# Minibinder mutants against a DUF2019 domain-containing protein

The target was a DUF2019 domain-containing protein from Hyphomicrobiales.

Target sequence: MRSRASLIELDSTDALVEEFEKICLDQYECLLDRKIARYNRLVDKIIIILDELKLRSERQRLLPLLSHKNRQVRYQAAMATLLVAPARAKEALERLSKSHEFPQAADASIALDKLADGSFVPS

Starting binder sequence: MTLEEQIEVLIEEVEEVEAQAYEVYEEMEKNGGGGEKKLKRLLYKLHDKWQMLLKPLAEVQEEEEQ

All structures and effects on binding were computed, and none was tested by experiment.

## E15D/Y22W

Checked in silico, E15D/Y22W looked like a major downgrade. In the binder's first helix, Glu15 had formed a salt bridge with target Arg34, and Tyr22 had rested against target Phe102. The mutant could not be placed reliably on the target. Aspartate may have been too short or tryptophan too bulky, and neither was carried forward.

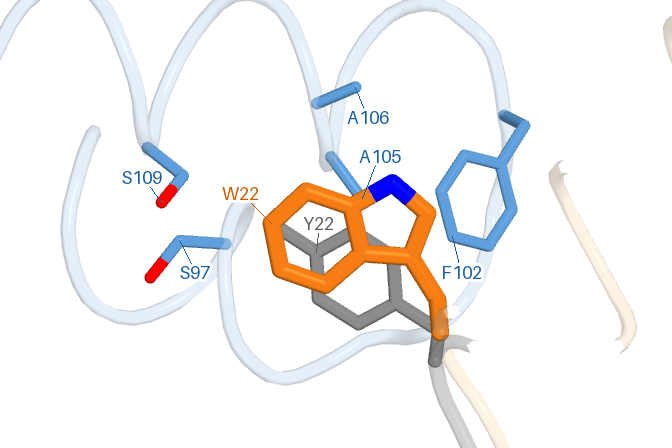
Y22W near target Phe102, Ala105 and Ala106, with the old side chain in gray, the new one in orange and target residues in blue. Each close-up shows one of several predicted models, with close polar atoms joined by dashes; some don't hold up in repeat predictions, and the text doesn't count them.

## E26N/Q61F

The predicted outcome of E26N/Q61F was a strongly destabilized complex. Binder Glu26 had hydrogen-bonded to target His100. Gln61, in the second helix, had hydrogen-bonded to the backbone of target Arg34, Ile36 and Ala37 while lying against Lys35. No trustworthy binding mode emerged. Phenylalanine cannot make those backbone bonds, a plausible cause, although E26N may have contributed.

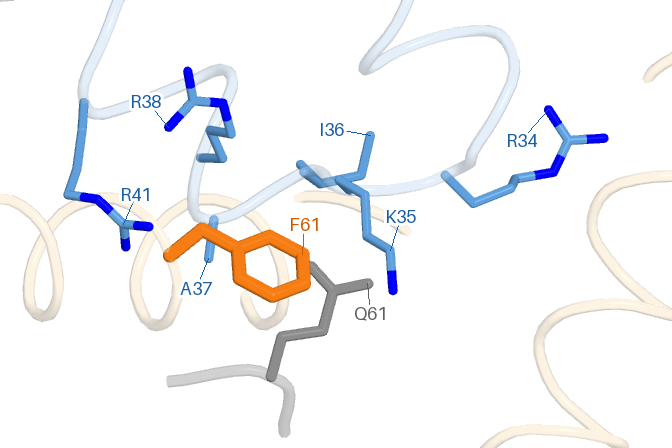
Q61F beside target Arg34, Lys35, Ile36 and Ala37.

## L54A/A58S

Introducing L54A/A58S gave much looser predicted binding. Both second-helix residues had covered target Ile36, with Ala58 also touching Ala37. The mutant's placement was too uncertain to assign contacts. Trimming the leucine and adding a hydroxyl nearby probably made a poorer cover for this nonpolar patch.

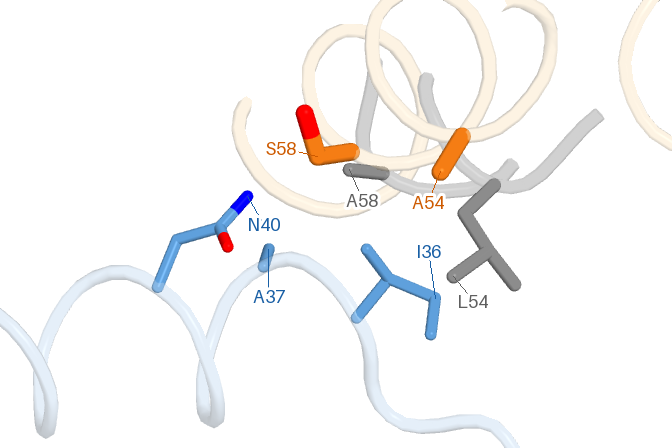
L54A/A58S with target Ile36, Ala37 and Asn40.

## Y22F/K40M

The takeaway for Y22F/K40M was that predicted binding deteriorated. Binder Phe22 lay against target His100, whereas the tyrosine had met Phe102. In the second helix, uncharged Met40 could not replace the salt bridge from Lys40 to target Asp113. Binder Tyr44 also lost its hydrogen bond to the backbone of target Ser109. The starting design remained the best design so far.

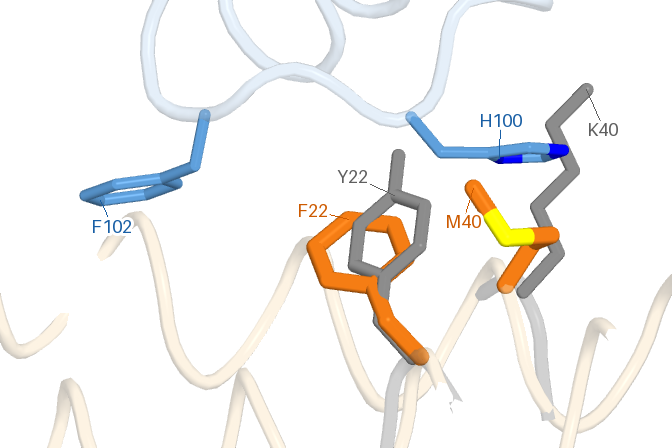
Y22F/K40M with target His100 and Phe102.

## V9E/G35D

V9E/G35D was annotated as probably neutral. Neither binder position, one in the first helix and one in the loop, touched the target consistently before or after. The binder nevertheless moved: Tyr25 reached target Ser99 and His100, and Leu43 reached Ala105, while contacts made by binder Tyr22, Glu26 and Tyr44 were lost. These changes may have offset each other, and the mutations were not kept.

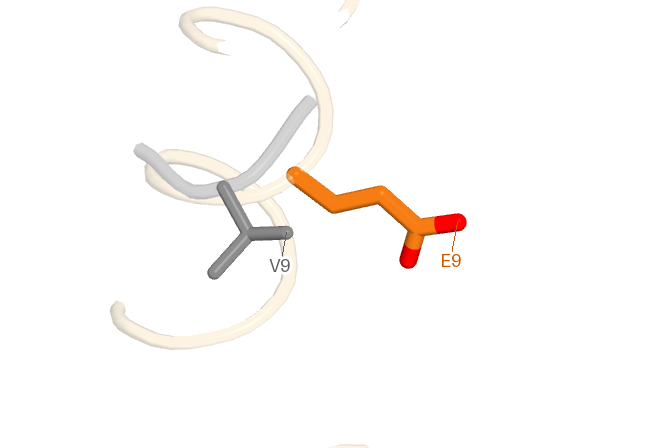
V9E, with no target residue near enough to be drawn.

## A21V/E26Y

In silico, A21V/E26Y looked like an upgrade. Binder position 21, in the first helix, made no lasting target contact as either alanine or valine. Tyr26 only grazed target His100, giving up the glutamate's hydrogen bond. These contacts did not explain the gain, though they suggested that this bond was dispensable. The mutant became the best design so far.

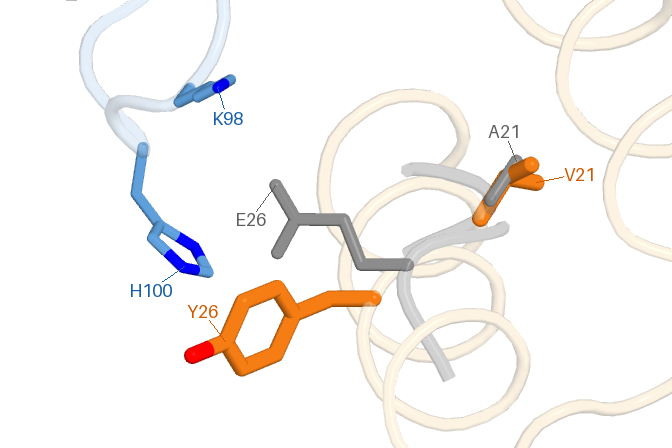
A21V/E26Y with target Lys98 and His100.

## V14I/E64L

For V14I/E64L, the computed outcome was a much more stable complex. In the binder's first helix, Ile14 just reached target Arg34, which valine had not, while second-helix position 64 stayed out of contact. Around them, binder Ile11 settled against Arg34, Glu18 gained a salt bridge to it, and Val21 met target Phe102. Binder Tyr22 and His47 let go of target His100 and Pro103, respectively.

Better seating of the first helix may explain the gain, but neither mutation was tested alone. Both were carried forward in the best design so far, along with A21V/E26Y.

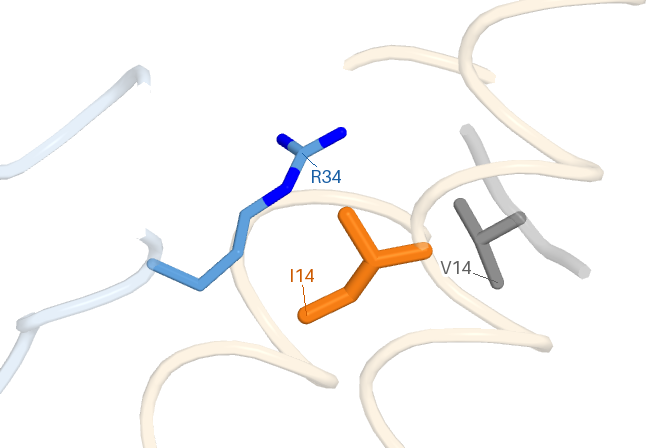
V14I beside target Arg34.

## E18D/E65A

With E18D/E65A introduced, the model showed far looser binding. Binder Glu18 had paired with target Arg34 and touched Phe102, while Glu65, near the end of the second helix, had paired with target Arg41. Neither replacement held a contact. The binder shifted, and its Tyr22 and Met28 left target Phe102 and His100, respectively. Removing salt bridges from both helices at once probably cost it its alignment.

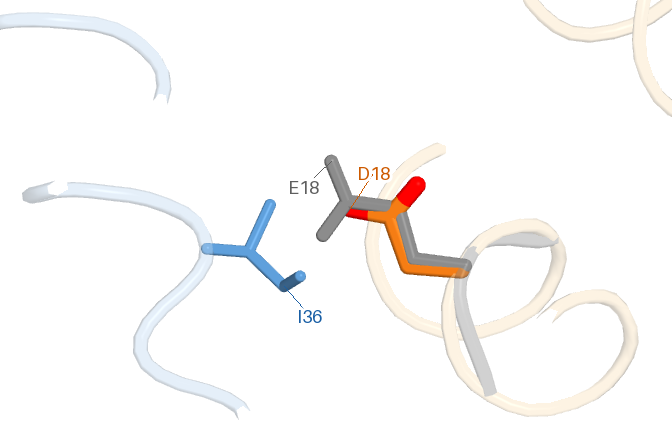
E18D with target Ile36.

## E29K/A58E

The takeaway for E29K/A58E was that predicted binding held steady. Binder Lys29, in the first helix, still touched target His100 but lacked the glutamate's hydrogen bond. Glu58 preserved the contacts with target Ile36 and Ala37 and added a hydrogen bond to Asn40. Position 58 thus appeared to have room for a flexible side chain with a polar tip. Neither mutation was kept.

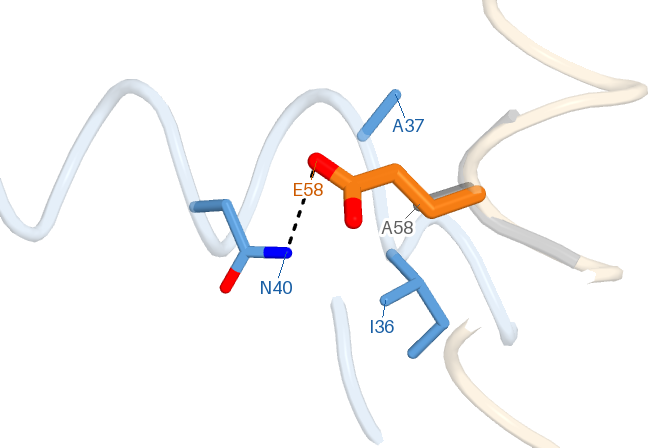
A58E with target Ile36, Ala37 and Asn40.

## E18D/Q61G

The annotation for E18D/Q61G was probably a far worse binder. No dependable complex was obtained. Aspartate shortened the binder side chain that had reached target Arg34 and Phe102, and glycine removed the amide that had bonded to the backbone of target Arg34, Ile36 and Ala37. Glycine also tends to weaken helices, so several causes were possible.

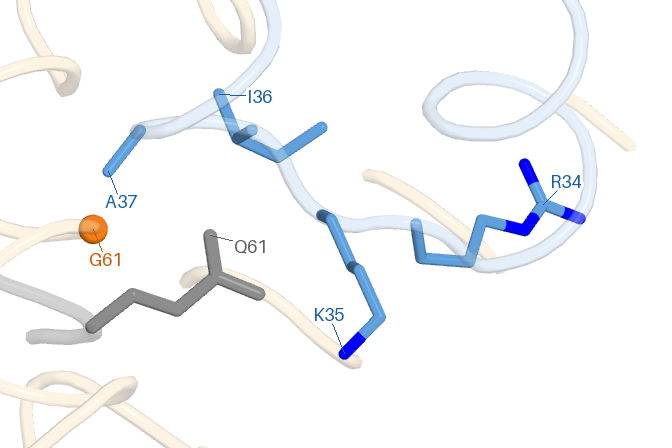
Q61G beside target Arg34, Lys35, Ile36 and Ala37.

## Q61D/E65V

When checked computationally, Q61D/E65V looked like a severe downgrade. Binder Asp61 made none of the glutamine's backbone bonds, and Val65 lost the salt bridge to target Arg41. The binder repositioned, finding contacts with target His100, Ala106 and Ser109 but breaking the bridge from its Glu18 to Arg34. Polarity alone seemed insufficient at position 61, since aspartate is shorter than glutamine and cannot donate a hydrogen bond when charged.

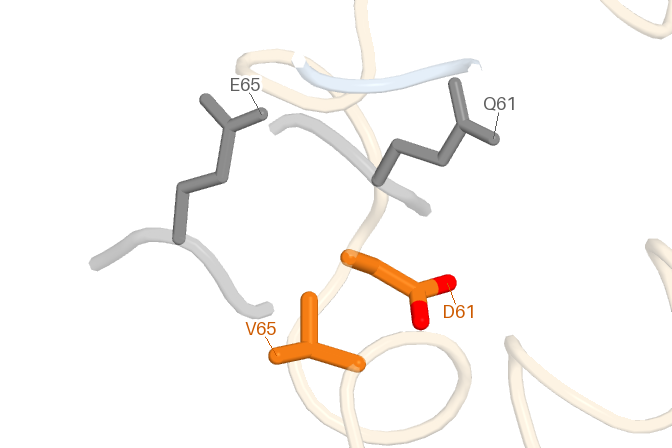
Q61D/E65V, with no target residue near enough to be drawn.

## Y22E/G32P

The modeled outcome of Y22E/G32P was an essentially unchanged complex stability. Binder Tyr22 had lain against target Phe102 and hydrogen-bonded to its backbone, whereas Glu22 only brushed it. Loop position 32 stayed off the target as either glycine or proline. The ring at 22 therefore seemed less important than its contacts implied, unless the proline compensated. The best design so far was retained.

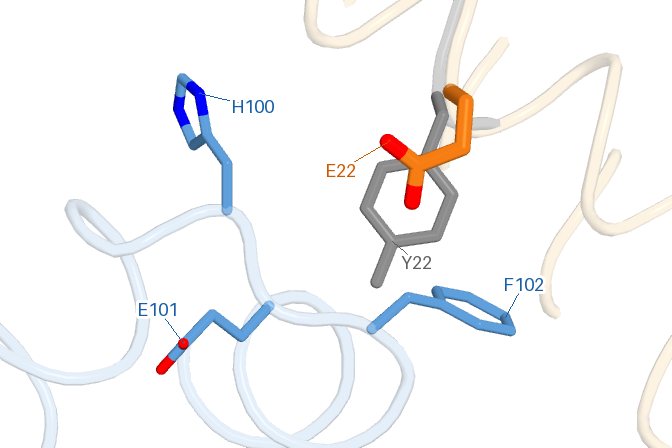
Y22E near target His100, Glu101 and Phe102.

## E15I/Q61W

Introducing E15I/Q61W led to much looser predicted binding. Binder Ile15 kept only a glancing contact with target Arg34 in place of a salt bridge, and Trp61 found no consistent partner. The binder slid, and its Glu18 also lost Arg34, while Tyr22 and Tyr25 lost their bonds to the backbone of target Phe102 and Ala106. New contacts elsewhere did not compensate. Hydrophobic bulk appeared a poor substitute for the polar links around Arg34.

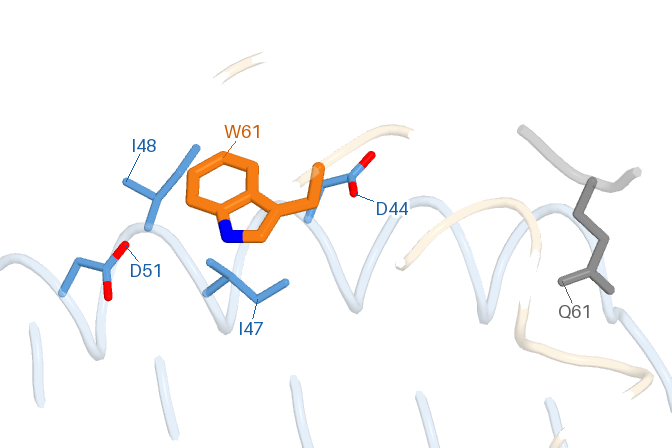
Q61W with target Asp44, Ile47, Ile48 and Asp51.

## I14V/L43N

For I14V/L43N, the takeaway was that predicted binding deteriorated sharply. Binder Ile14 and second-helix Leu43 had only skimmed target Arg34 and Ala106, respectively, yet the mutant could not be positioned with any certainty. Earlier designs had formed a modeled complex with Val14, which cast suspicion on Asn43. Asparagine is polar and a poor helix former, so it may have disturbed the binder's own packing.

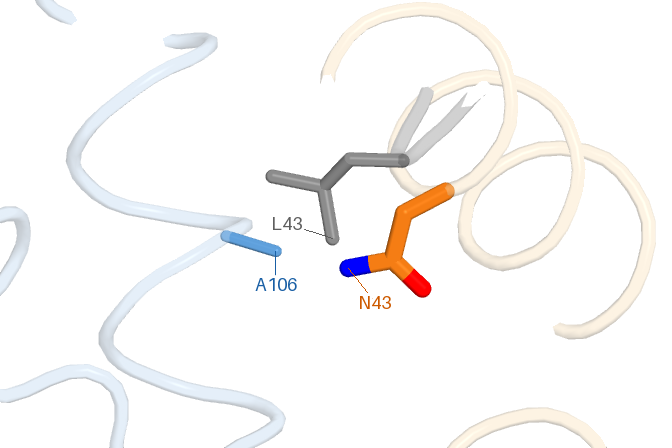
L43N beside target Ala106.

## Y25L/E62W

Y25L/E62W was annotated as probably a worse binder. In the binder's first helix, Leu25 stayed against target His100 and bonded to it through its own backbone, but lost the tyrosine's hydrogen bond to the backbone of target Ala106. Second-helix Trp62, like the glutamate, hardly reached target Ala37. Binder Leu43 gained contact with Ala106, while Tyr22 lost its bond to target Phe102 and Met28 left His100. The missing tyrosine hydroxyl was a plausible cause.

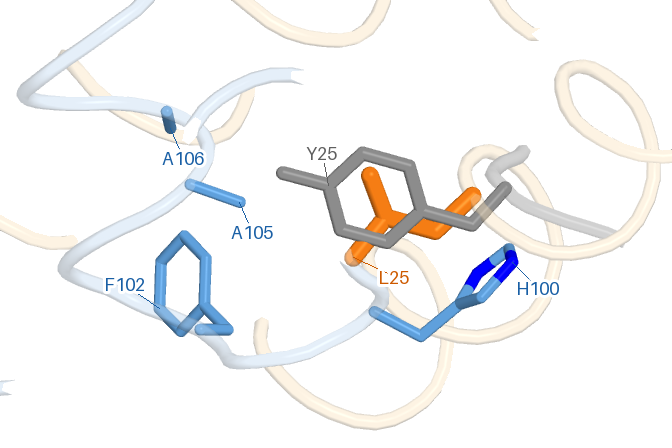
Y25L with target His100, Phe102, Ala105 and Ala106.

## E18N/E29Q

Checked in silico, E18N/E29Q looked like a wash. Binder Asn18 gave up the salt bridge and only lightly touched target Arg34 and Phe102, and Gln29 no longer engaged target His100. Binder Ile14 pressed closer to Arg34, perhaps compensating. Neither glutamate seemed essential, suggesting that the E18D mutants had suffered largely from their accompanying mutations at 61 and 65. This pair was not adopted.

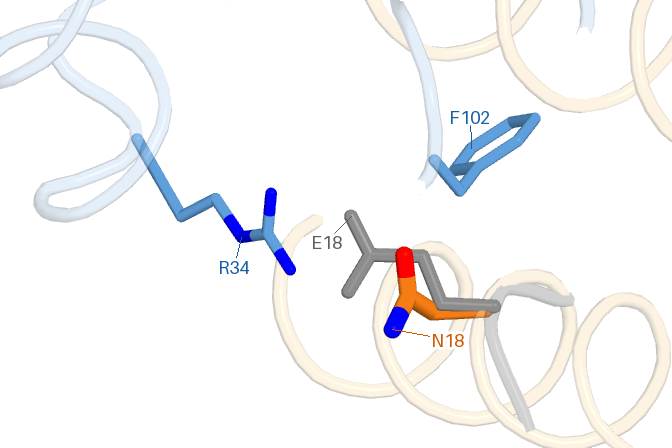
E18N beside target Arg34 and Phe102.

## M28Q/E65Y

The predicted outcome of M28Q/E65Y was a heavily destabilized complex. Binder Gln28, in the first helix, lost the methionine's contact with target His100, and Tyr65 did not replace the salt bridge to target Arg41. The binder moved, and its Tyr22, Tyr25 and Glu29 lost their earlier hydrogen bonds despite some new contacts. Similar shifts had accompanied alanine and valine at 65, pointing to the acid there as a likely anchor.

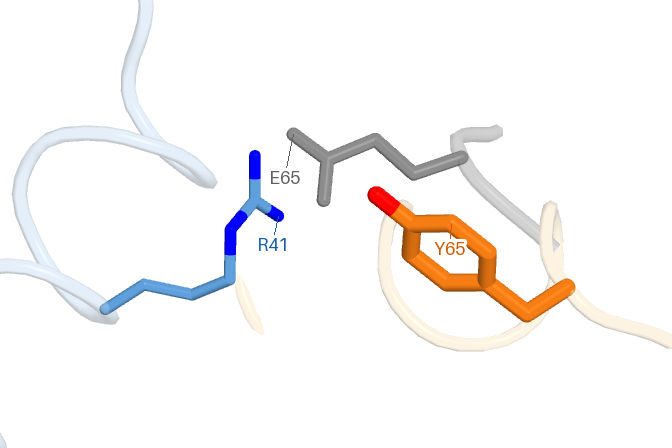
E65Y beside target Arg41.

## K40N/A58L

Once K40N/A58L was introduced, predicted binding became far looser. The model found no convincing placement. Binder Asn40 lacked the charge and reach with which lysine had paired with target Asp113, and Leu58 put a branched side chain where alanine had met target Ile36 and Ala37. Because glutamate had fitted at 58, size alone was an unlikely explanation. Leucine's shape or the lost charge may have been responsible.

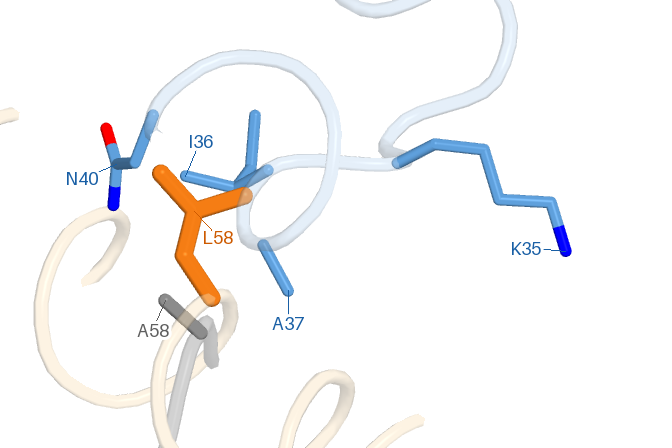
A58L with target Lys35, Ile36, Ala37 and Asn40.

## Final design

The best design overall carried V14I/A21V/E26Y/E64L. It was predicted to bind far better than the starting design, with a confidently modeled interface.

Final binder sequence: MTLEEQIEVLIEEIEEVEAQVYEVYYEMEKNGGGGEKKLKRLLYKLHDKWQMLLKPLAEVQEELEQ

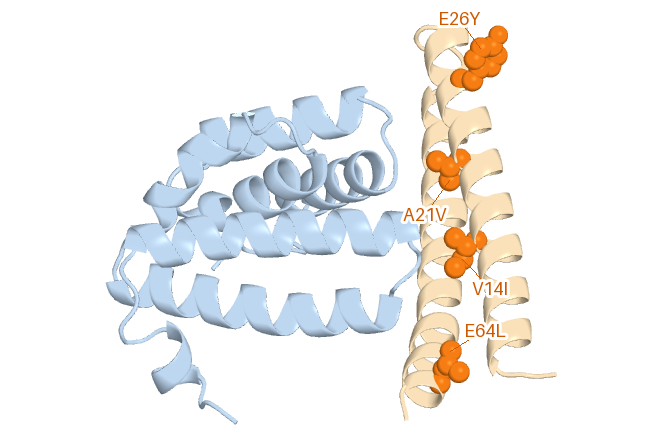
The final complex, with the target in pale blue, the binder in pale orange and the side chains that differ from the start as orange spheres.

## What the predictions favored

The predictions favored glutamine at binder position 61, bonding to the backbone of target Arg34, Ile36 and Ala37, and charged partners for target Arg41 (Glu65), Arg34 (Glu15) and Asp113 (Lys40). Every mutant that replaced one of these fared worse, although each carried a second mutation.

They also favored nonpolar cover for target Ile36 from binder Leu54, Leu57 and Ala58, a hydrophobic residue at 43, and Tyr25 and Met28 against target His100. Ile14 and Val21, near target Arg34 and Phe102, belonged to the improving pairs. Binder Tyr44, His47 and Trp50 supplied hydrogen bonds and ring packing across target Phe102 to Asp113, but were never mutated.

Binder positions 18, 22, 26 and 29 each tolerated at least one replacement, and 58 accepted glutamate. The changes to avoid, according to the predictions, were shortening or enlarging Gln61, weakening the salt bridges at 15, 40 and 65, and making the residues at 43 and 54 polar or small.